# Mutational refinement of an antibody Fv against a Nocardia YbaB/EbfC family protein

The target was a YbaB/EbfC family DNA-binding protein from Nocardia: MTEDLDRLAHRVAELNAAVGEVRGTSYSPDGSVHIEVDIYGAITRLRLNEFAMEHGPERFAELIIDCHDRAHAAAVIDARSAYESVRAQQDSRGIR

The starting Fv had heavy (HC) and light (LC) chains, each numbered sequentially: VH: QVELVQSGAEVKKPGESLKISCKGSGYTFKRGVIGWVRQAPGKGLEWMGEIVTFDGITEYSPSFQGQVTISADKSISTAYLQWSSLKASDTAMYYCARESDDHYALAYWGQGTLVTVSS VL: DIALTQPASVSGSPGQSITISCTGTSSDVGGLDDFSWYQQHPGKAPKLMIYEVSKRPSGVSNRFSGSKSGNTASLTISGLQAEDEADYYCSSWDIRHHRTVFGGGTKLTVL

This is the structural model for those sequences.
Amino acid sequence: MTEDLDRLAHRVAELNAAVGEVRGTSYSPDGSVHIEVDIYGAITRLRLNEFAMEHGPERFAELIIDCHDRAHAAAVIDARSAYESVRAQQDSRGIR
Amino acid sequence: QVELVQSGAEVKKPGESLKISCKGSGYTFKRGVIGWVRQAPGKGLEWMGEIVTFDGITEYSPSFQGQVTISADKSISTAYLQWSSLKASDTAMYYCARESDDHYALAYWGQGTLVTVSS
Amino acid sequence: DIALTQPASVSGSPGQSITISCTGTSSDVGGLDDFSWYQQHPGKAPKLMIYEVSKRPSGVSNRFSGSKSGNTASLTISGLQAEDEADYYCSSWDIRHHRTVFGGGTKLTVL
């Protein structure tokens, strides 16, 4: 029982580490906004170039929101792929 | 008016290097994203990759990763597509295209550069 | 990865409406809300006809319209004219790989 719980905890930790390392990125169509997020949508990098300020505030806000949404969607999709890859490796070794 | 003017047609032999160009005008070149699209004779469009011209960040299609190099020279408003060693299968029309400032679709297209690679 | 499937050809007579389909074959849905359509006449560069599913660039006739249902985008050309005879490509954004993907293209013949 204790060894089974330890093996399960290790497998869960391996899955969490793989998913937790995933980052999603996107940039705006004009290249002026660049956002990186983690799987929870927390911004881990934000880069604006000098042309970002040429937009009016409403358009600028729209670009940021769209760029964030795309970066987060990319992170979620890649997290699913990373999870499935590690699960498949665990299953092939007889680890459940 | 946004305009993309590409370098002229090329006739090359396998193993030769090549660098083709796409010069932008009518907009601030440092602003924007320039993509490259291949079309083999009688075939469809294939997205090869793109460059954010301000900072040189590139993205490549997996099919072309390591096969070509995309670059830009902001001082002359020009983007490049480059091969170190051409193959006969590189025979195609190559387009550069620019995204709109407001959406990701390829709103502006160059006239194309025909590359012919034959023995 | 997103793959986009189009019929190889469609045909119609002048004055008719025709529809060209474009179906995403991946379960990844993040890029399938950003469909675009390009027209290409022989020997010419592609021209953007529709972006963001249903939006027309300035200068594109309102005879061209776009729509989407699920993972299938549609381009409809009403009042078909001889000059509409061309190849049509759909495109979508592969958000996972931050890249554009094209469909295989559809040849439209005007009878």

None of these antibodies was made or assayed; all structures and binding effects were predicted.

## HC Y104 and the surrounding loops

The first design changed K to F at HC position 30 and Y to T at HC position 104, and recognition of the target was predicted to deteriorate sharply. HC K30 had rested against target F51, while HC Y104 had hydrogen-bonded to the backbone of target Y27 and packed against S28, P29 and R70. The variant could not be placed reliably, but threonine was plausibly too short to cover that surface.

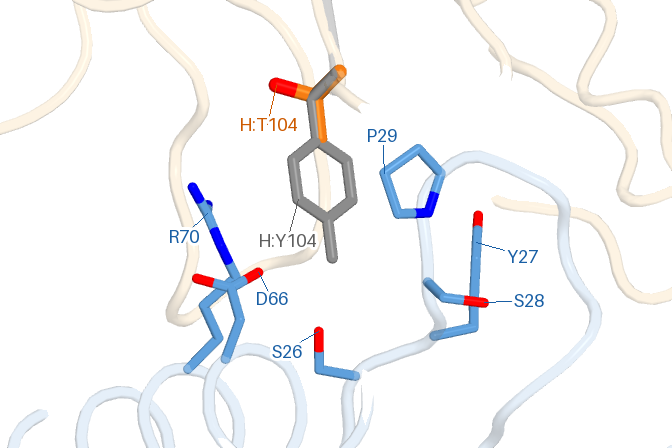
Y (gray) to T (orange) at HC position 104, overlaid on the earlier pose, with target S26–P29, D66 and R70 in blue. Dashes in these pictures mark polar contacts in a single prediction; a bond that most other predictions lack is treated as absent in the text.

G to P at HC position 32 was examined with Y to I at HC position 104, and the prediction was much weaker binding. HC G32 had shared a backbone hydrogen bond with target D30. Proline restricts the backbone and isoleucine lacks tyrosine's ring, so either could have disturbed the fit, although no dependable structure emerged.

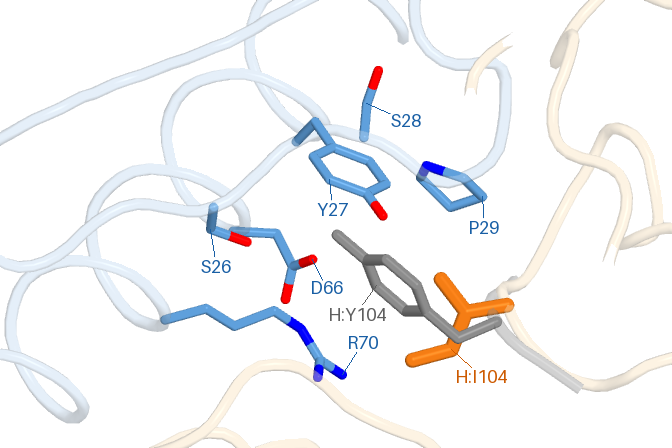
Y to I at HC position 104, overlaid on the earlier pose, with target S26–P29, D66 and R70.

With D to L at HC position 55 and I to T at LC position 95 in place, the binder was predicted to fall far short of the running best, still the starting Fv. HC D55 had formed a salt bridge with target R47, and LC I95 had lain against target A73 and A74. The new geometry was uncertain, and the lost charge could not be separated from the lost hydrophobic bulk.

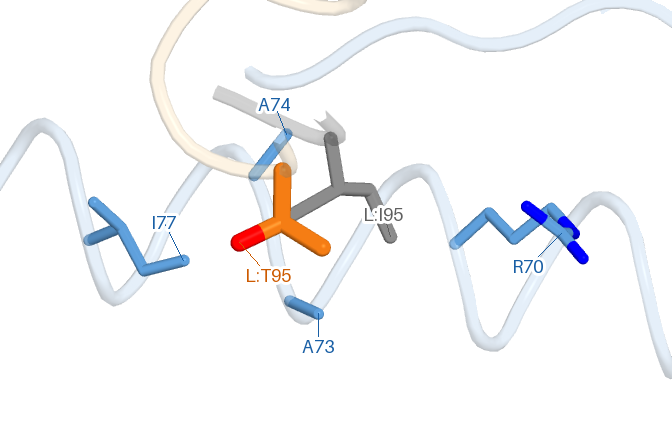
I to T at LC position 95, overlaid on the earlier pose, with target R70, A73, A74 and I77.

## Around the target's T25–G31 strand and loop

H to Y at HC position 103 and H to D at LC position 98 gave a better predicted binder, which became the running best. Either residue at HC 103 only grazed target P29. LC H98 had packed against target S26 and Y27, whereas aspartate merely brushed them and T25. These contacts did not explain the gain.

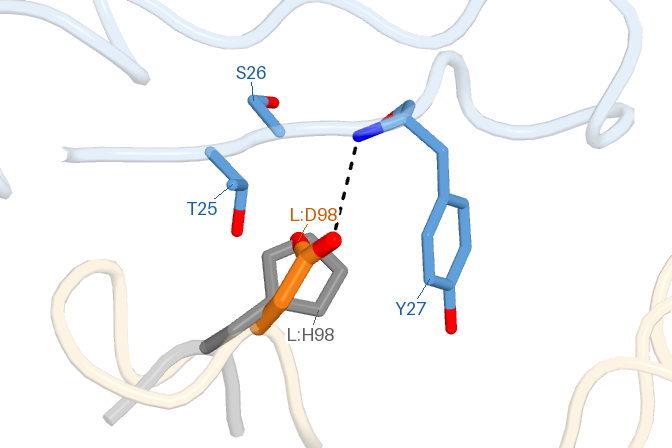
H to D at LC position 98, with target T25, S26 and Y27.

After V to L at both HC position 33 and LC position 29, predicted affinity was reduced. HC V33 had skimmed target Y27 and P29–G31; leucine skimmed S28, P29 and G31. LC 29 made no lasting contact in either form. HC D101 gained a backbone hydrogen bond with target D30, but HC V52 lost its packing against target G31, suggesting a shifted fit around the loop.

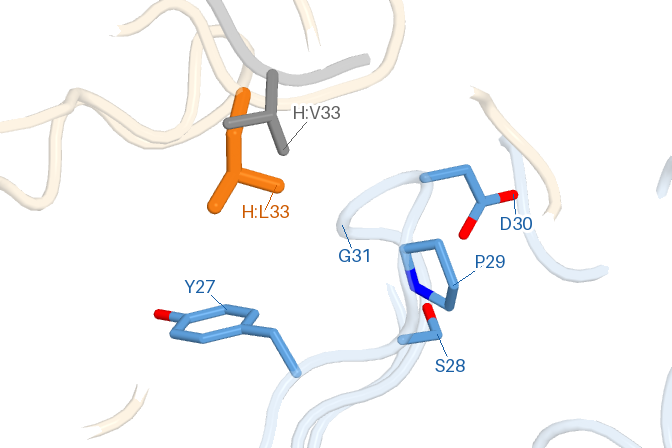
V to L at HC position 33, with target Y27–G31.

When V was changed to T at HC position 52 and D to E at LC position 34, recognition was expected to deteriorate. HC V52 had packed against target Y27 and G31, and LC D34 had formed a salt bridge with target R70. No trustworthy pose resulted, but a hydroxyl at a packing site or an overlong acid could each have been responsible.

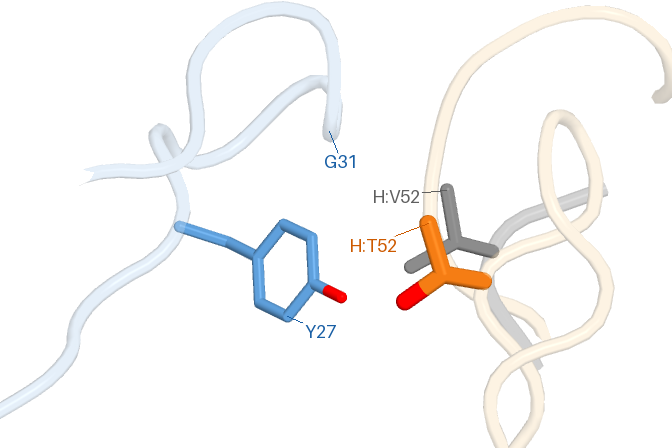
V to T at HC position 52, with target Y27 and G31.

The next design paired R to G at HC position 31 with D to H at LC position 98, and was predicted to reduce binding greatly. Its placement was unresolved, but glycine could not retain the salt bridge from HC R31 to target E54. Histidine, replacing the lightly engaged LC D98, had been accommodated in the starting Fv, so losing the arginine seemed the larger cost.

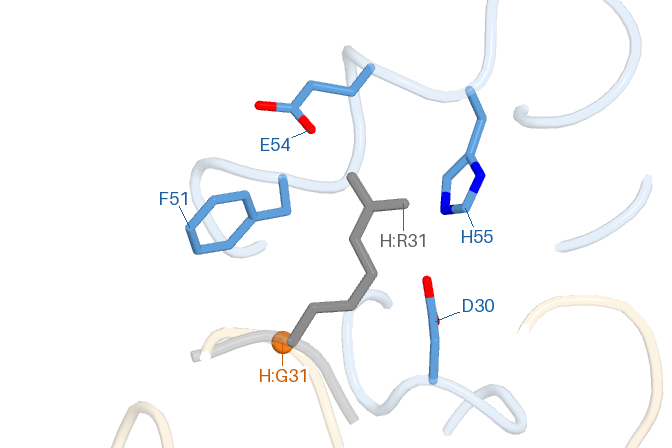
R to G at HC position 31, overlaid on the earlier pose, with target D30, F51, E54 and H55.

## CDR-H3 and its neighbours

With S to I at HC position 100 and D to E at HC position 101, the modelled binder underperformed the running best. HC S100 had lightly touched target P29 and D30, and isoleucine reached only P29. HC 101 exchanged packing against target D30 for a hydrogen bond from its backbone to target R59. HC G32 also lost its bond to target D30, so the larger side chains may have loosened the hold on this loop.

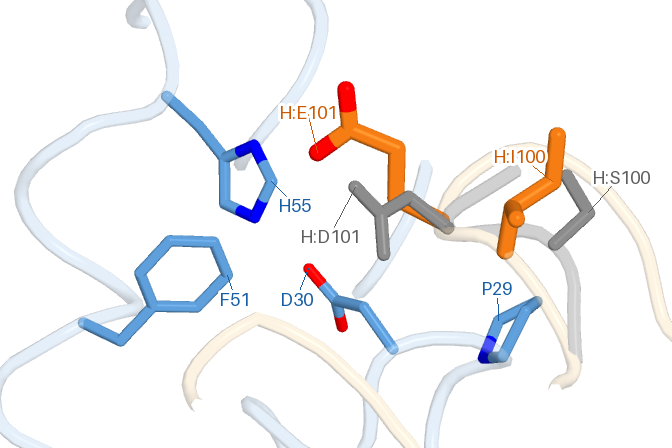
S to I at HC position 100 and D to E at 101, with target P29, D30, F51 and H55.

V to L at HC position 33 and Y to F at HC position 104 produced a far worse predicted binder, with no reliable placement. Phenylalanine lacked the hydroxyl for bonding to the backbone of target Y27. However, leucine in place of the lightly contacting HC V33 had already featured in a weaker design, so the hydroxyl could not be blamed alone.

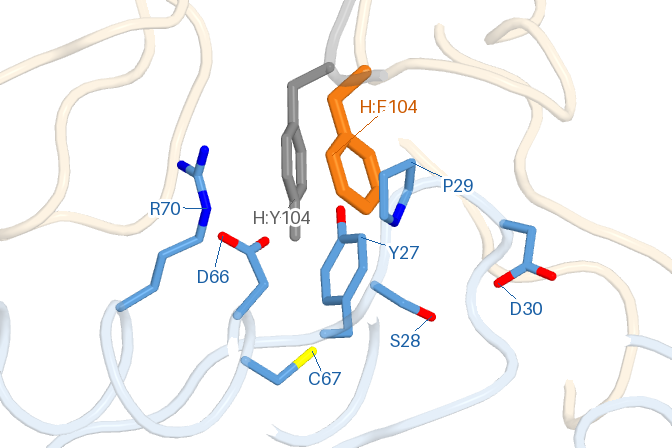
Y to F at HC position 104, overlaid on the earlier pose, with target Y27–D30, D66, C67 and R70.

Following V to E at HC position 33 and Y to D at HC position 103, computed affinity fell steeply. Both original residues had grazed target P29, and HC V33 also bordered target D30. The complex could not be modelled with confidence, but repulsion between the added acids and that aspartate was a reasonable inference.

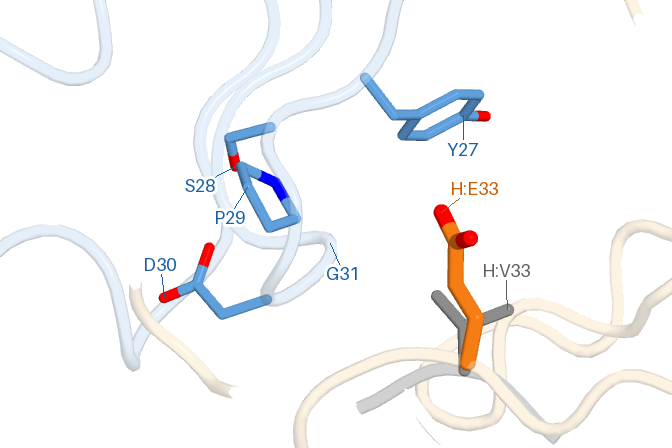
V to E at HC position 33, with target Y27–G31.

On changing F to N at HC position 54 and D to H at HC position 101, recognition was predicted to continue essentially unaltered. HC F54 had covered target N49, E50 and F51, of which asparagine retained only F51. Histidine packed against target D30 as aspartate had, and LC R96 gained packing against target D78. The ring at HC 54 appeared dispensable in this pairing, which was not kept.

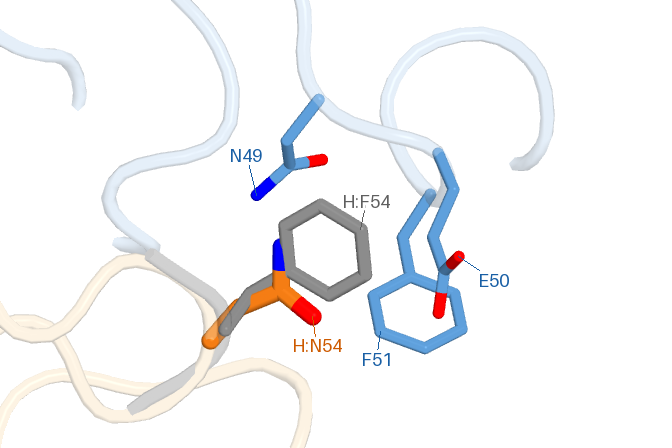
F to N at HC position 54, with target N49, E50 and F51.

## From the target's T25 strand to its R70 helix

E to K at HC position 99 was assessed with D to N at LC position 98, and the prediction was enhanced binding. HC E99 had grazed target P29, and lysine also brushed Y27. Where LC D98 had made only glancing contact, asparagine hydrogen-bonded to both the backbone and side chain of target T25 and packed against Y27, probably helped by the amide's ability to donate hydrogen bonds. LC D33 also gained a salt bridge with target R70. Neither mutation was isolated, and both entered the running best.

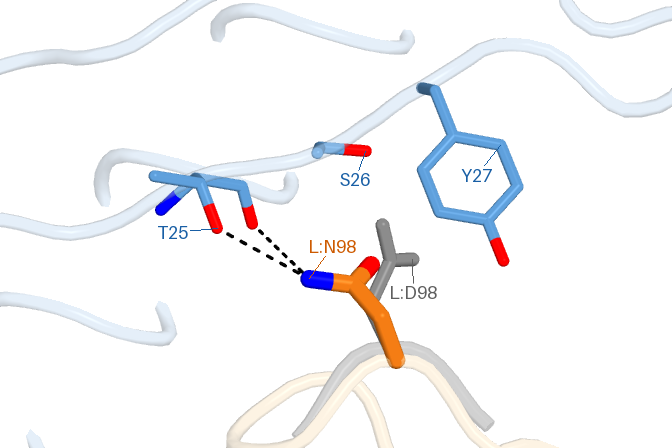
D to N at LC position 98, with target T25, S26 and Y27.

Carrying D to K at HC position 55 and I to V at LC position 95, the binder was predicted to underperform the running best. HC D55 by then only skirted target G31 and N49, and lysine brought a probably repulsive charge close to target R47. Packing at LC 95 moved from target A73 to R70, while HC E50 gained packing against target Y27.

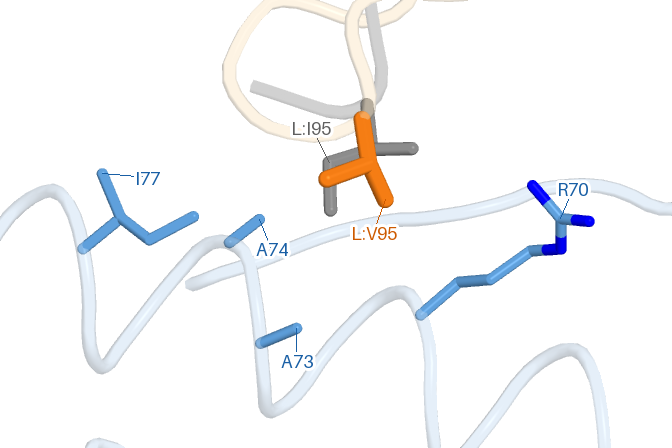
I to V at LC position 95, with target R70, A73, A74 and I77.

S to F at HC position 100 and Y to F at HC position 104 made little difference to predicted binding and were not retained. HC 100 lost its faint contact with target P29 and D30. HC F104 still packed against target P29 and R70 but gave up S28 and the bond to Y27. HC D101 stopped packing against target D30, and LC D33 and D34 lost their salt bridges to target R70. The contacts did not explain this tolerance, though the ring may have mattered more than its hydroxyl.

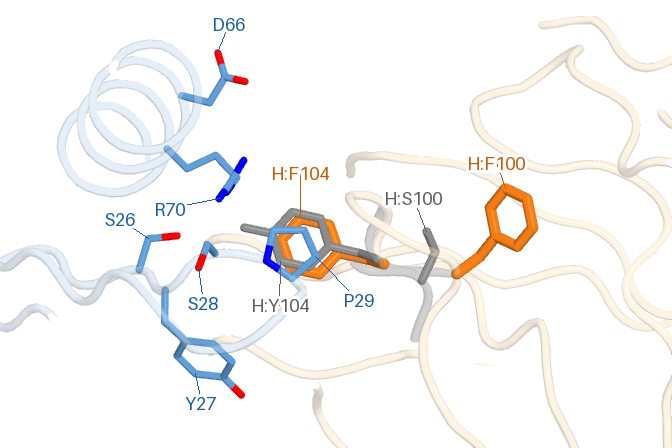
S to F at HC position 100 and Y to F at 104, with target S26–P29, D66 and R70.

Predicted affinity after G to A at HC position 32 was about unchanged, and glycine was kept. The backbone hydrogen bond with target D30 gave way to a slight touch, suggesting that this bond alone contributed little.

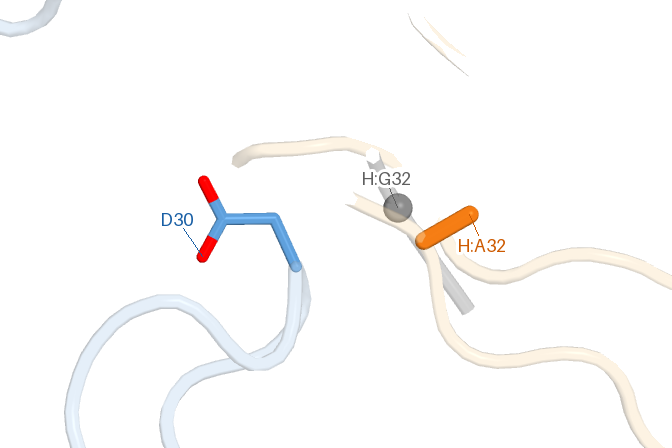
G to A at HC position 32, with target D30.

Once D was changed to F at LC position 34 and N to Q at LC position 98, recognition was expected to decline. Phenylalanine packed against target R70 in place of the salt bridge. Glutamine preserved the hydrogen bonds to target T25, but neither it nor LC W93 remained packed against target Y27. The missing charge, the longer amide or both may have caused the loss.

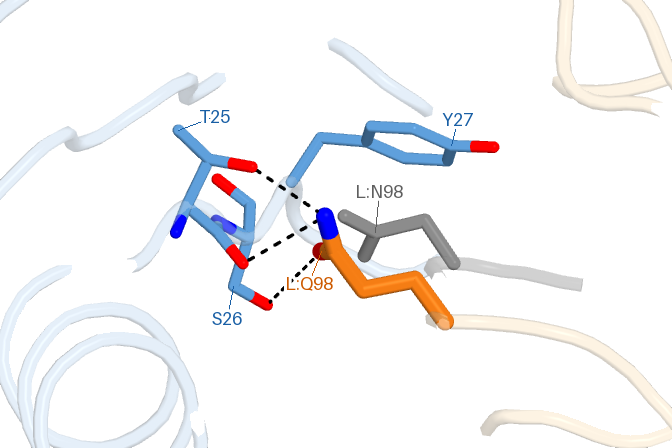
N to Q at LC position 98, with target T25, S26 and Y27.

## The margins of the interface

D to N at HC position 55 was considered with D to K at HC position 101, and the pair was predicted to do little to binding. HC 55 lost its marginal contact with target G31 and N49. HC D101 had packed against target D30 despite their like charges, whereas lysine only brushed target P29, D30 and H55. Relieved repulsion may have offset lost packing, and the running best stood.

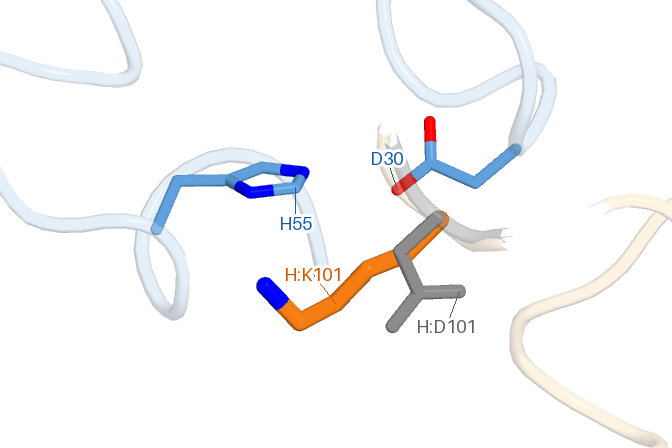
D to K at HC position 101, with target D30 and H55.

With V to D at LC position 53 in place, the binder was predicted to outperform the running best, and the mutation was kept. Neither residue at this CDR-L2 position made persistent contact with the target. The contacts therefore offered no explanation, although an indirect effect on loop shape or electrostatics was possible.

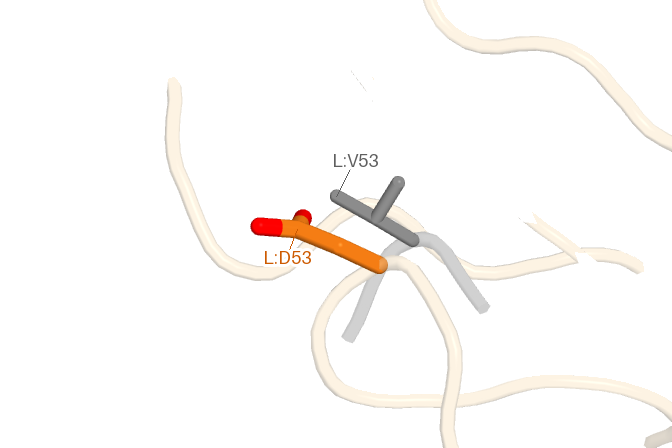
V to D at LC position 53, with no target residue near enough to draw.

## The resulting interface

This last design was the best overall, predicted to bind far better than the start, with moderate confidence in its modelled interface. It carried E to K at HC position 99, H to Y at HC position 103, V to D at LC position 53 and H to N at LC position 98.

Its sequence was: VH: QVELVQSGAEVKKPGESLKISCKGSGYTFKRGVIGWVRQAPGKGLEWMGEIVTFDGITEYSPSFQGQVTISADKSISTAYLQWSSLKASDTAMYYCARKSDDYYALAYWGQGTLVTVSS VL: DIALTQPASVSGSPGQSITISCTGTSSDVGGLDDFSWYQQHPGKAPKLMIYEDSKRPSGVSNRFSGSKSGNTASLTISGLQAEDEADYYCSSWDIRHNRTVFGGGTKLTVL

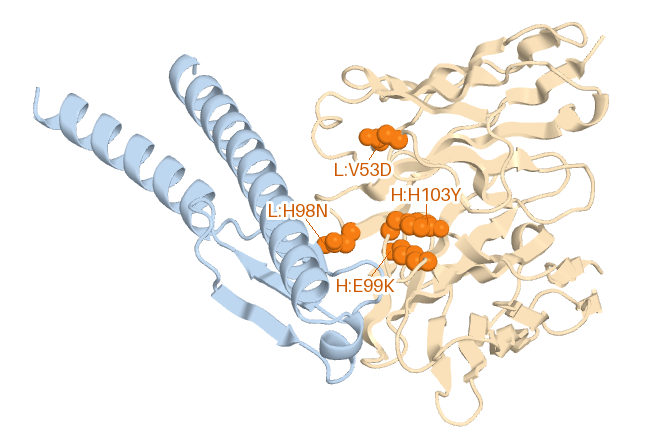
The final complex, with the target pale blue, the binder pale orange and side chains differing from the start as orange spheres.

The predictions favored an aromatic ring at HC 104 against target P29 and R70, a short amide at LC 98 against target T25 and Y27, and arginine at HC 31 opposite target E54. They also favored valines at HC 33 and 52 beside the target loop, and isoleucine at LC 95 and aspartate at LC 34 along the target's R70 helix. Salt bridges from HC D102, LC D33 and LC R96 to target R59, R70 and D78, respectively, supported the modelled interface, but these residues were never mutated. HC K99 and Y103 accompanied gains, while only LC D53 produced one on its own.

HC 54 and 101 tolerated some substitutions, and HC 32 accepted alanine. The predictions disfavored designs with a non-aromatic residue at HC 104, proline at HC 32, leucine at HC 33, acids at HC 33 and 103, or lysine at HC 55 near target R47. Because most mutations came in pairs, these preferences remained inferences about the individual positions.